The target is a thioredoxin domain-containing protein.

Target sequence: MNRIRFVKHIVGAALLAASAATFAGEVPFTQASFDQTVSSGRPAVVYLHASWCPTCRVQKPIVDRLSADPKLKQVTIFIADYDAEAKLKRELKVTQQSTFVVFKDGHEVARSTGQTQEATIRAVFEQAL

Starting minibinder sequence: MKEKELEELFRRAEKYEKTLYENGGFDDEAFEIMEKFNKEQNRYLYQGYSYEEAKEELEELVDKLYEKYKKAQ

A model of the two together, with the target as the first chain:
């Protein structure tokens, strides 16, 4: 009984560590980490996402694939909750979910809203490079 | 048809927002109008709000945005 519980806890901890490693290009938005990334001049994309949004449901798998693409590995992709991030939305003047805002060298260089084609979304993300 | 009336409000808001953004008229007030409009639009489209719950607020917001749009043309 006790040996089985300890093995489950150890395995659970190892899986969490592995899961963190698999998200190298995608991170949850925080104001502090976003501000630090952009002010350092590192390439970034902010994705304003809402789970109730049909467009976002199509976009998210595409974003996941792009975040794993070696060409985009240096781009930090921030997943921001559209319903929760009032300060970010005001700073960026984003009024709609399904919006990407792209940063290069410390400033915004592109944005798009509502795109669902992988080639189009990729072209927008590549503006960070 | 009630759905067509709201669809027309949606088209007007999109047009006015785009013009304001392109012509430099998209100030903090326009942002607040559009943020509220998009919130009410999403409540109707995706969150179960009725035409009656949405119509009056959306009309008021579009009319406010239109006043700014006129000045930006």
């Amino acid at each position: 009984m006790n040996r089985i519980r300890f093995v489950k806890h150890i395995v659970g901890a190892a899986l969490l560590a592995a899961s963190a490693a698999t998200f190298a290009g995608e991170v949850p938005f925080t104001q502090a980490s976003f501000d630090q990334t952009v002010s350092s001049g590192r390439p970034a994309v902010v994705y304003l996402h809402a789970s109730w949004c049909p467009t976002c449901r199509v976009q998210k798998p595409i974003v996941d694939r792009l975040s794993a693409d070696p060409k985009l590995k240096q781009v930090t992709i921030f997943i921001a909750d559209y319903d929760a991030e009032a300060k970010l939305k005001r700073e960026l003047k984003v009024t709609q979910q399904s919006t990407f805002v792209v940063f290069k060298d410390g400033h915004e260089v592109a944005r798009s809203t509502g795109q669902t084609q992988e080639a189009t979304i990729r072209a927008v993300f590549e503006q960070a490079l | 048809m009630k759905e067509k009336e709201l669809e027309e409000l949606f088209r007007r808001a999109e047009k006015y927002e785009k013009t304001l953004y392109e012509n430099g008229g998209f100030d903090d007030e326009a942002f607040e109008i559009m943020e509220k409009f998009n919130k009410e639009q999403n409540r109707y489209l995706y969150q179960g709000y009725s035409y009656e719950e949405a119509k009056e607020e959306l009309e008021e917001l579009v009319d406010k945005l239109y006043e700014k749009y006129k000045k930006a043309q």

The structures here are computed rather than measured, so read every effect on binding as a prediction.

## Variant 1: E35V

E35V ranks worse than the parent, which for now is the starting design. E35, on the binder's second helix, forms a salt bridge with the target's K89. Valine is short and uncharged, so it cannot replace that pairing, and its branched side chain is less suited to a helix. The variant has no reliably predicted binding pose, so the lost bridge is only a plausible cause. The parent stays.

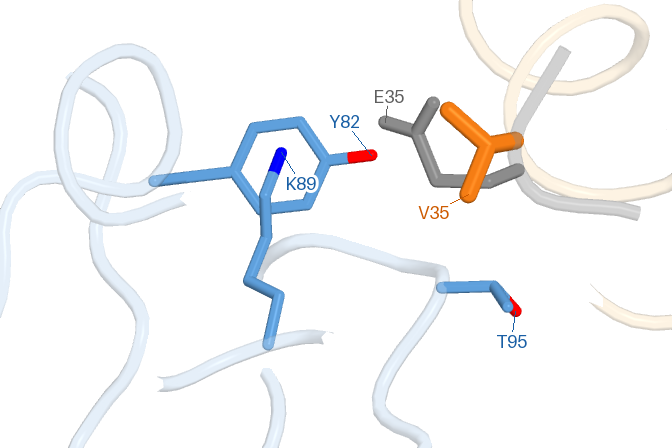
E35V beside target residues Y82, K89 and T95, with the old side chain in gray, the new one in orange and the target's residues in blue. In every panel, a dashed line is a polar contact in that particular model; the text goes by what most predictions agree on, which may be fewer bonds.

## Variant 2: Y51F

Y51F outperforms the parent in silico. The mutation removes a hydroxyl from a ring on the binder's third helix. Neither tyrosine nor phenylalanine makes steady contact with the target here, so the contacts do not explain the gain, though an effect within the binder is possible. Y51F is carried forward in the new parent.

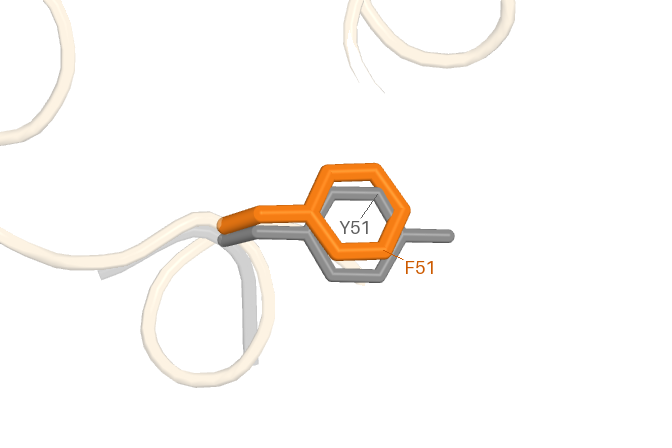
Y51F, with no target residue close enough to be drawn.

## Variant 3: F31W and E35V

Together, F31W and E35V rank far worse than the parent. F31, on the binder's second helix, normally rests against the target's K89, R90, K93 and T95. Lysine and arginine have long hydrocarbon stems that can cradle a ring. This variant enlarges that ring while removing the neighboring salt bridge from E35 to the target's K89. Its placement on the target is uncertain, and the loss cannot be divided between the mutations. Neither is kept.

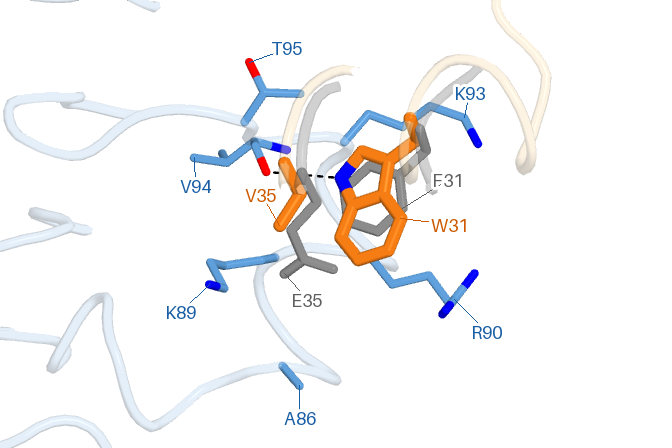
F31W and E35V with target residues A86, K89, R90, K93, V94 and T95.

## Variant 4: N38F

N38F underperforms the parent in silico. From the binder's second helix, N38 hydrogen-bonds to the target's Y82 and Q97 and to the backbone of T95, while lying against T95 and Q96. Phenylalanine keeps the packing but has no polar group to make those bonds. This suggests that the site rewards hydrogen bonding as well as filled space, and N38 stays.

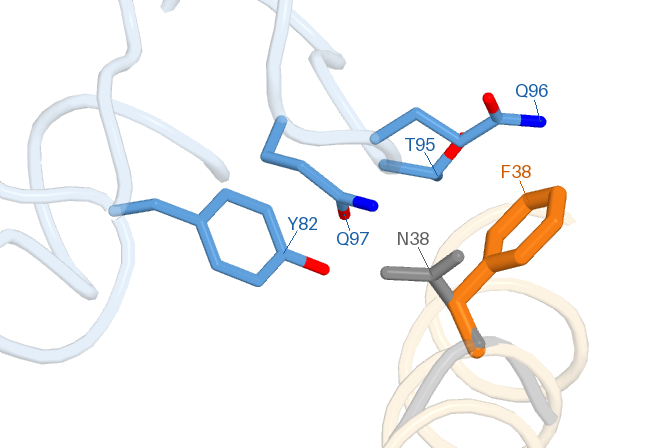
N38F among target residues Y82, T95, Q96 and Q97.

## Variant 5: E32W and N38Y

Combining E32W with N38Y ranks far worse. In the parent, E32 on the binder's second helix pairs with the target's R90, a charge interaction that tryptophan cannot reproduce. Tyrosine at binder position 38 can hydrogen-bond, but its hydroxyl sits much farther out than the asparagine amide. Either mutation could be responsible, and there is no dependable modeled pose to consult. Both are dropped.

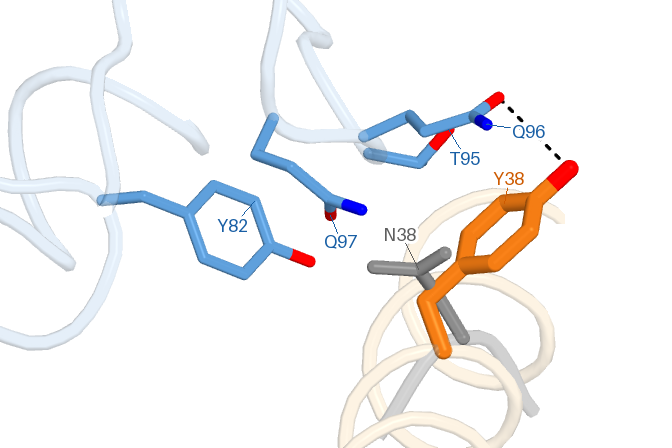
N38Y, one of the two mutations, with target residues Y82, T95, Q96 and Q97.

## Variant 6: E35V

E35V, now made in the parent carrying Y51F, ranks far worse. Once more the acid that pairs with the target's K89 is gone, and the binder's position cannot be predicted with confidence. Valine has now underperformed in two backgrounds. It could have been enough to sink variant 3, although that does not clear F31W. The binder keeps E35.

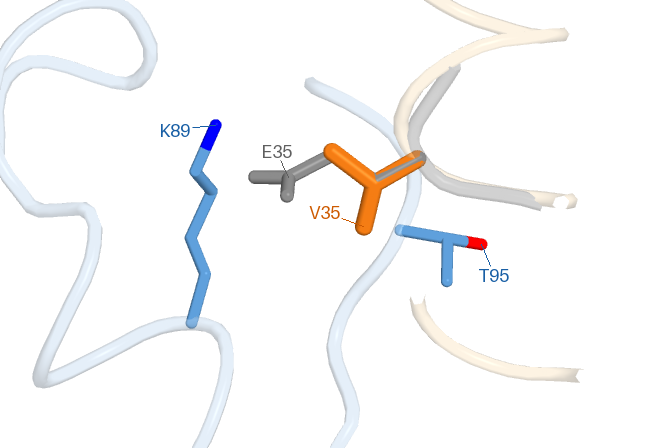
E35V next to target residues K89 and T95.

## Variant 7: E32D and K39A

The pair E32D and K39A outperforms the parent in silico. Both lie on the binder's second helix. Aspartate at position 32 is one carbon shorter than glutamate and still forms the salt bridge with the target's R90. Position 39 has no steady target contact as either lysine or alanine.

A shorter acid has less flexibility to lose on binding, while alanine favors a helix and removes a positive charge from a binder facing a basic patch. Either might help, but neither mutation is tested alone. Both pass into the new parent.

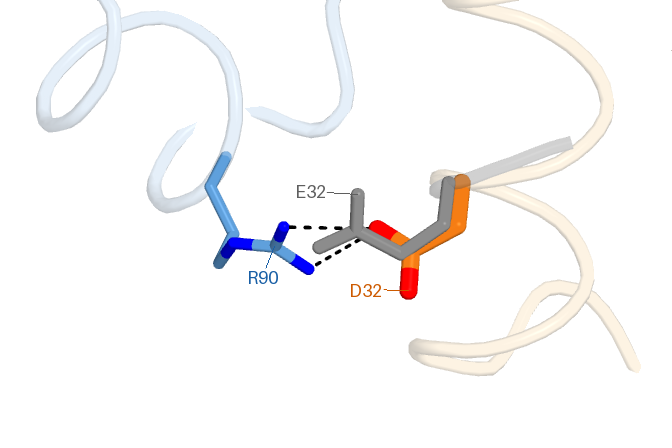
E32D, one of the two mutations, with the target's R90.

## Variant 8: D28E

D28E ranks far worse than the parent. D28, early in the binder's second helix, also forms a salt bridge with the target's R90. Glutamate keeps that bridge, so the contacts do not account for the drop. Aspartate often stabilizes the start of a helix, and the extra carbon might disturb that role or the geometry of the pairing. Conserving charge does not guarantee a harmless mutation, and D28 is retained.

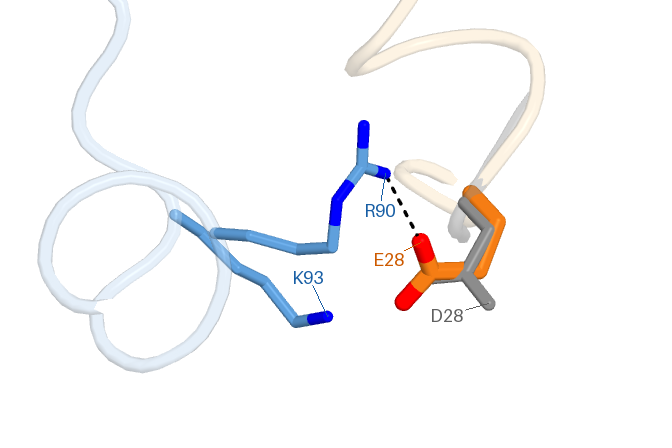
D28E near target residues R90 and K93.

## Variant 9: E35W and N38S

With E35W and N38S, the design underperforms by a wide margin in silico. Tryptophan puts a bulky, neutral ring where the binder's E35 paired with the target's K89. Serine remains polar but may be too short for the hydrogen bonds that the binder's N38 made around the target's T95. No convincing pose emerges, and the two effects cannot be separated. The parent is unchanged.

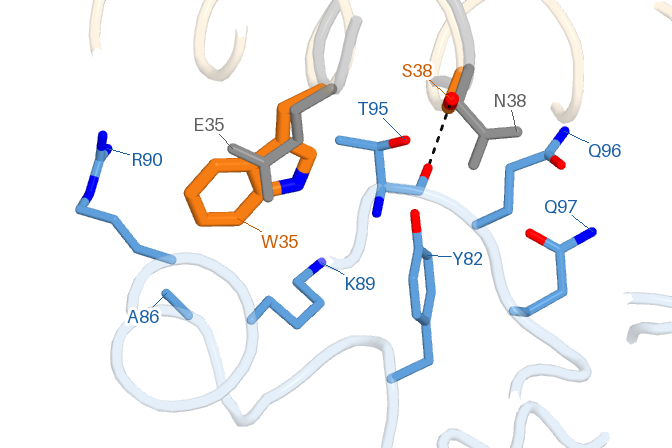
E35W and N38S with target residues Y82, A86, K89, R90, T95, Q96 and Q97.

## Variant 10: E35Q

E35Q ranks worse. This is a cleaner test of charge than valine, because glutamine has nearly the size and shape of glutamate. The salt bridge disappears, and the binder's Q35 only grazes the target's Y82, K89, V94 and T95. Taken with the valine variants, this points to the negative charge as an important part of what position 35 supplies. Glutamate stays.

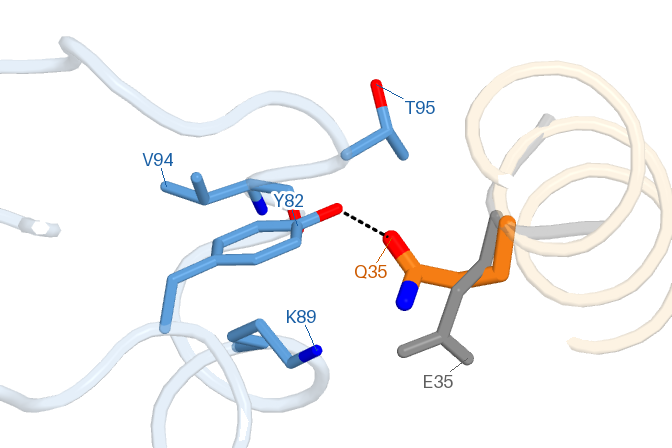
E35Q among target residues Y82, K89, V94 and T95.

## Variant 11: Q41K

Q41K ranks better than the parent. Q41, on the binder's second helix, has no steady contact with the target, and the longer lysine just brushes the target's Q96. A helical turn away, the binder's N38 gains a hydrogen bond to the target's T95 and keeps its bond to that residue's backbone. It loses its packing against T95 and its bonds to the target's Y82 and Q97.

The gain may come from this rearrangement, but so mixed an exchange does not establish a cause. It does suggest that some of N38's bonds are dispensable. Q41K joins the parent.

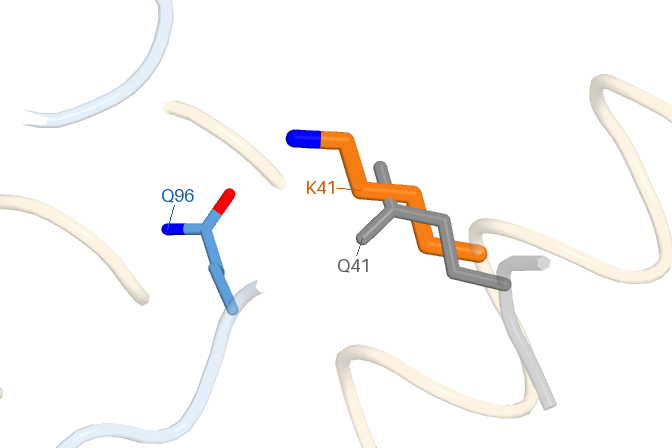
Q41K beside the target's Q96.

## Variant 12: N42E

N42E underperforms the parent heavily in silico. N42, farther along the binder's second helix, lies against the target's W52 and hydrogen-bonds to Q97. Glutamate keeps a bond to Q97 but loses the contact with W52, as does the binder's Y46. A new hydrogen bond from the binder's E35 to the target's Y82 evidently does not compensate. A longer, charged side chain probably sits poorly beside the tryptophan ring and loosens this end of the interface. N42 remains.

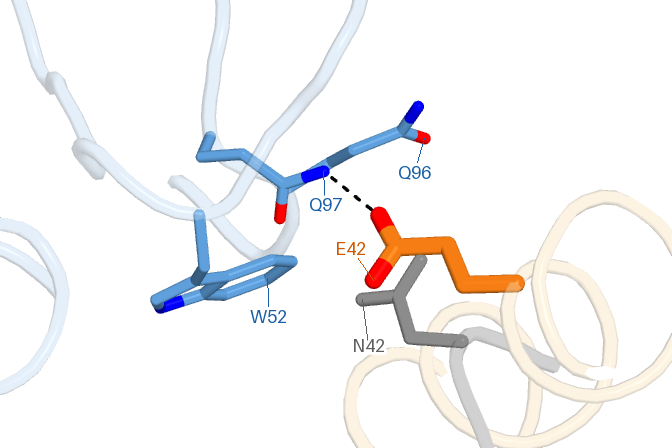
N42E with target residues W52, Q96 and Q97.

## Variant 13: F31W

On its own, F31W ranks far worse. Like phenylalanine, the binder's W31 packs against the target's K89, R90, K93 and T95, and it adds hydrogen bonding to the backbone of K89 and V94. The contacts alone would suggest an improvement, so they do not explain the result. The larger ring may fit only with strain, a reminder that extra contacts need not mean a better design. The parent keeps F31.

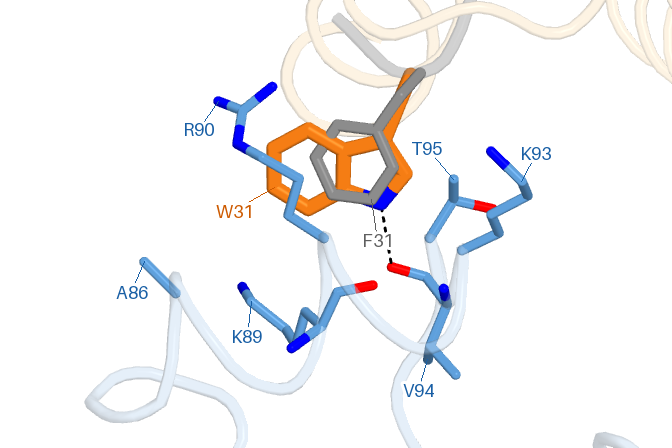
F31W surrounded by target residues A86, K89, R90, K93, V94 and T95.

## Variant 14: Y21M and F31S

Y21M with F31S ranks far below the parent. Y21, on the binder's first helix, lies against the target's K93 and R111 and hydrogen-bonds to E108 and R111. Methionine offers a nonpolar surface but neither ring nor hydroxyl. Serine at binder position 31 is too small to cover the patch that phenylalanine occupied. Losing both rings plausibly explains why the modeled pose becomes unreliable, but their shares are unknown. Neither mutation is adopted.

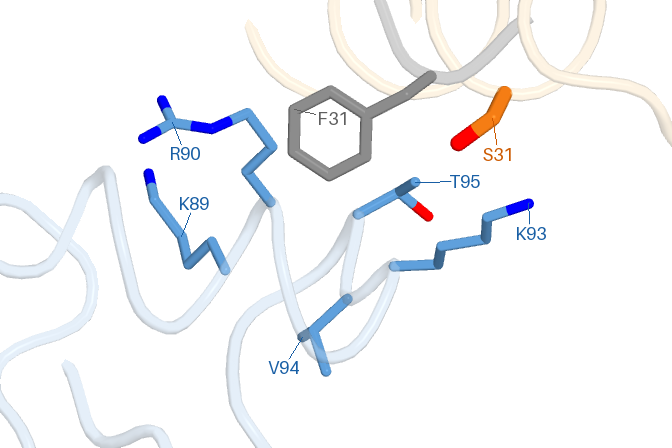
F31S, one of the two mutations, with target residues K89, R90, K93, V94 and T95.

## Variant 15: Y21E

Y21E underperforms the parent markedly in silico. An acid might seem a good match for the target's K93 and R111, yet the binder's E21 makes no steady target contact. The binder's N38 also stops packing against the target's Q96. Tyrosine probably suits this site because its ring lies along the basic side chains while its hydroxyl makes hydrogen bonds. Glutamate lacks that surface and may be repelled by the target's E108. Y21 is kept.

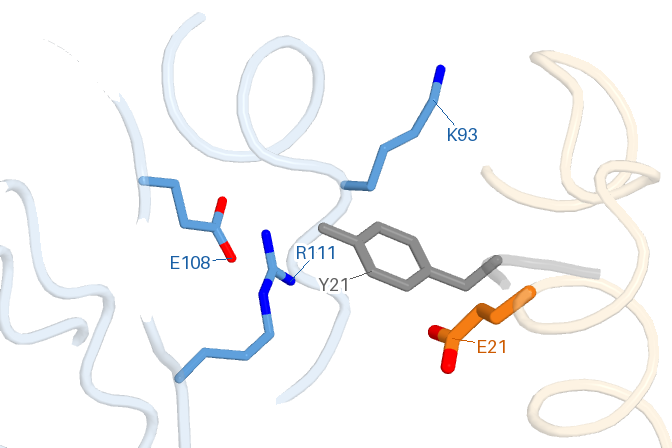
Y21E near target residues K93, E108 and R111.

## Variant 16: E8R and F31W

Pairing E8R with F31W ranks far worse. Position 8, on the binder's first helix, has no steady target contact with either side chain. The binder's W31 repeats the packing and backbone bonds of variant 13. Meanwhile, the binder's Y21 loses its hold on the target's R111, and its D28 loses the bridge to the target's R90. F31W alone already ranks far worse in this parent, so it could account for the drop, while the effect of E8R remains unknown. Both are discarded.

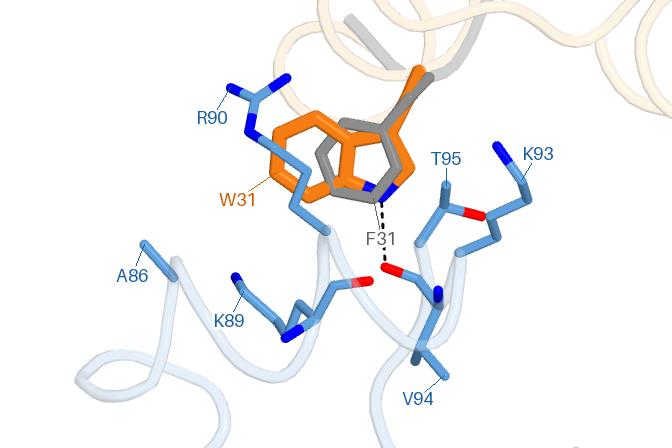
F31W, one of the two mutations, with target residues A86, K89, R90, K93, V94 and T95.

## Variant 17: F26N

F26N ranks far worse than the parent. F26 sits in the loop between the binder's first two helices and rests on the target's K93 and T95, both of which the binder's F31 also touches. Asparagine is smaller and polar, and it probably cannot supply the same nonpolar cover. The variant's pose is too uncertain to confirm this. F26 stays.

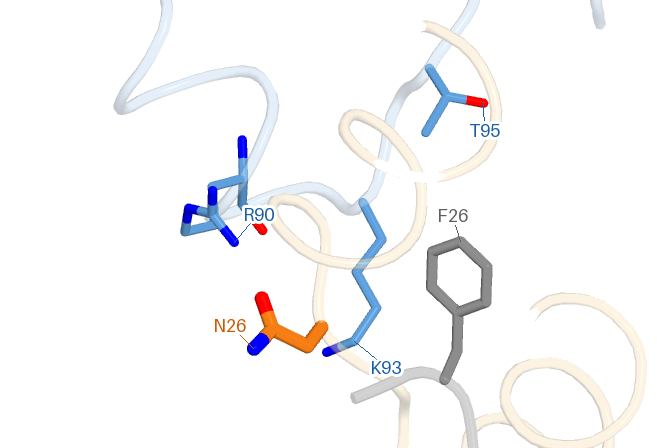
F26N, laid onto the parent's pose, with target residues R90, K93 and T95.

## The resulting design

The overall best is variant 11, which carries E32D, K39A, Q41K and Y51F. It ranks far better than the starting design, and its interface is predicted with confidence.

Final sequence: MKEKELEELFRRAEKYEKTLYENGGFDDEAFDIMEKFNAEKNRYLYQGYSFEEAKEELEELVDKLYEKYKKAQ

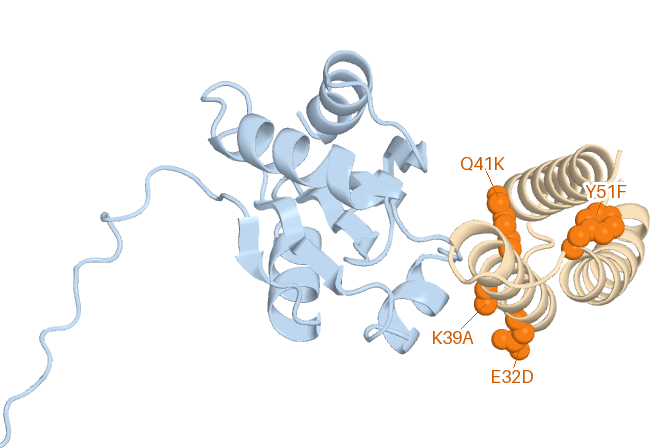
The whole final complex, with the target in pale blue, the binder in pale orange and the side chains that differ from the start as orange spheres.

## What this target wants from a binder

The predictions favor aromatic rings against the target's K93 and its neighbors. On the binder, that means phenylalanine at 26 and 31, and tyrosine at 21, which also hydrogen-bonds to the target's E108 and R111. The binder's E17 and M34 contact the target's T95 as well, though neither is tested by mutation.

They also favor acids facing the target's basic helix: binder E35 for K89, and binder D28 and D32 for R90. Length appears to matter at 28, whereas either acid makes the bridge at 32.

Farther along the binder, compact neutral amides are preferred. N38 hydrogen-bonds to the target's T95, and N42 bonds to the target's Q97 while joining the binder's Y46 against the target's W52.

The predictions argue against removing the charge at binder position 35, lengthening D28, enlarging F31 to tryptophan, replacing the rings at 21 or 26 with polar side chains, and placing a bulky ring at 38 or an acid at 42. The gains come from variants that preserve the main side-chain chemistry of the interface and make modest changes at its edge or away from it.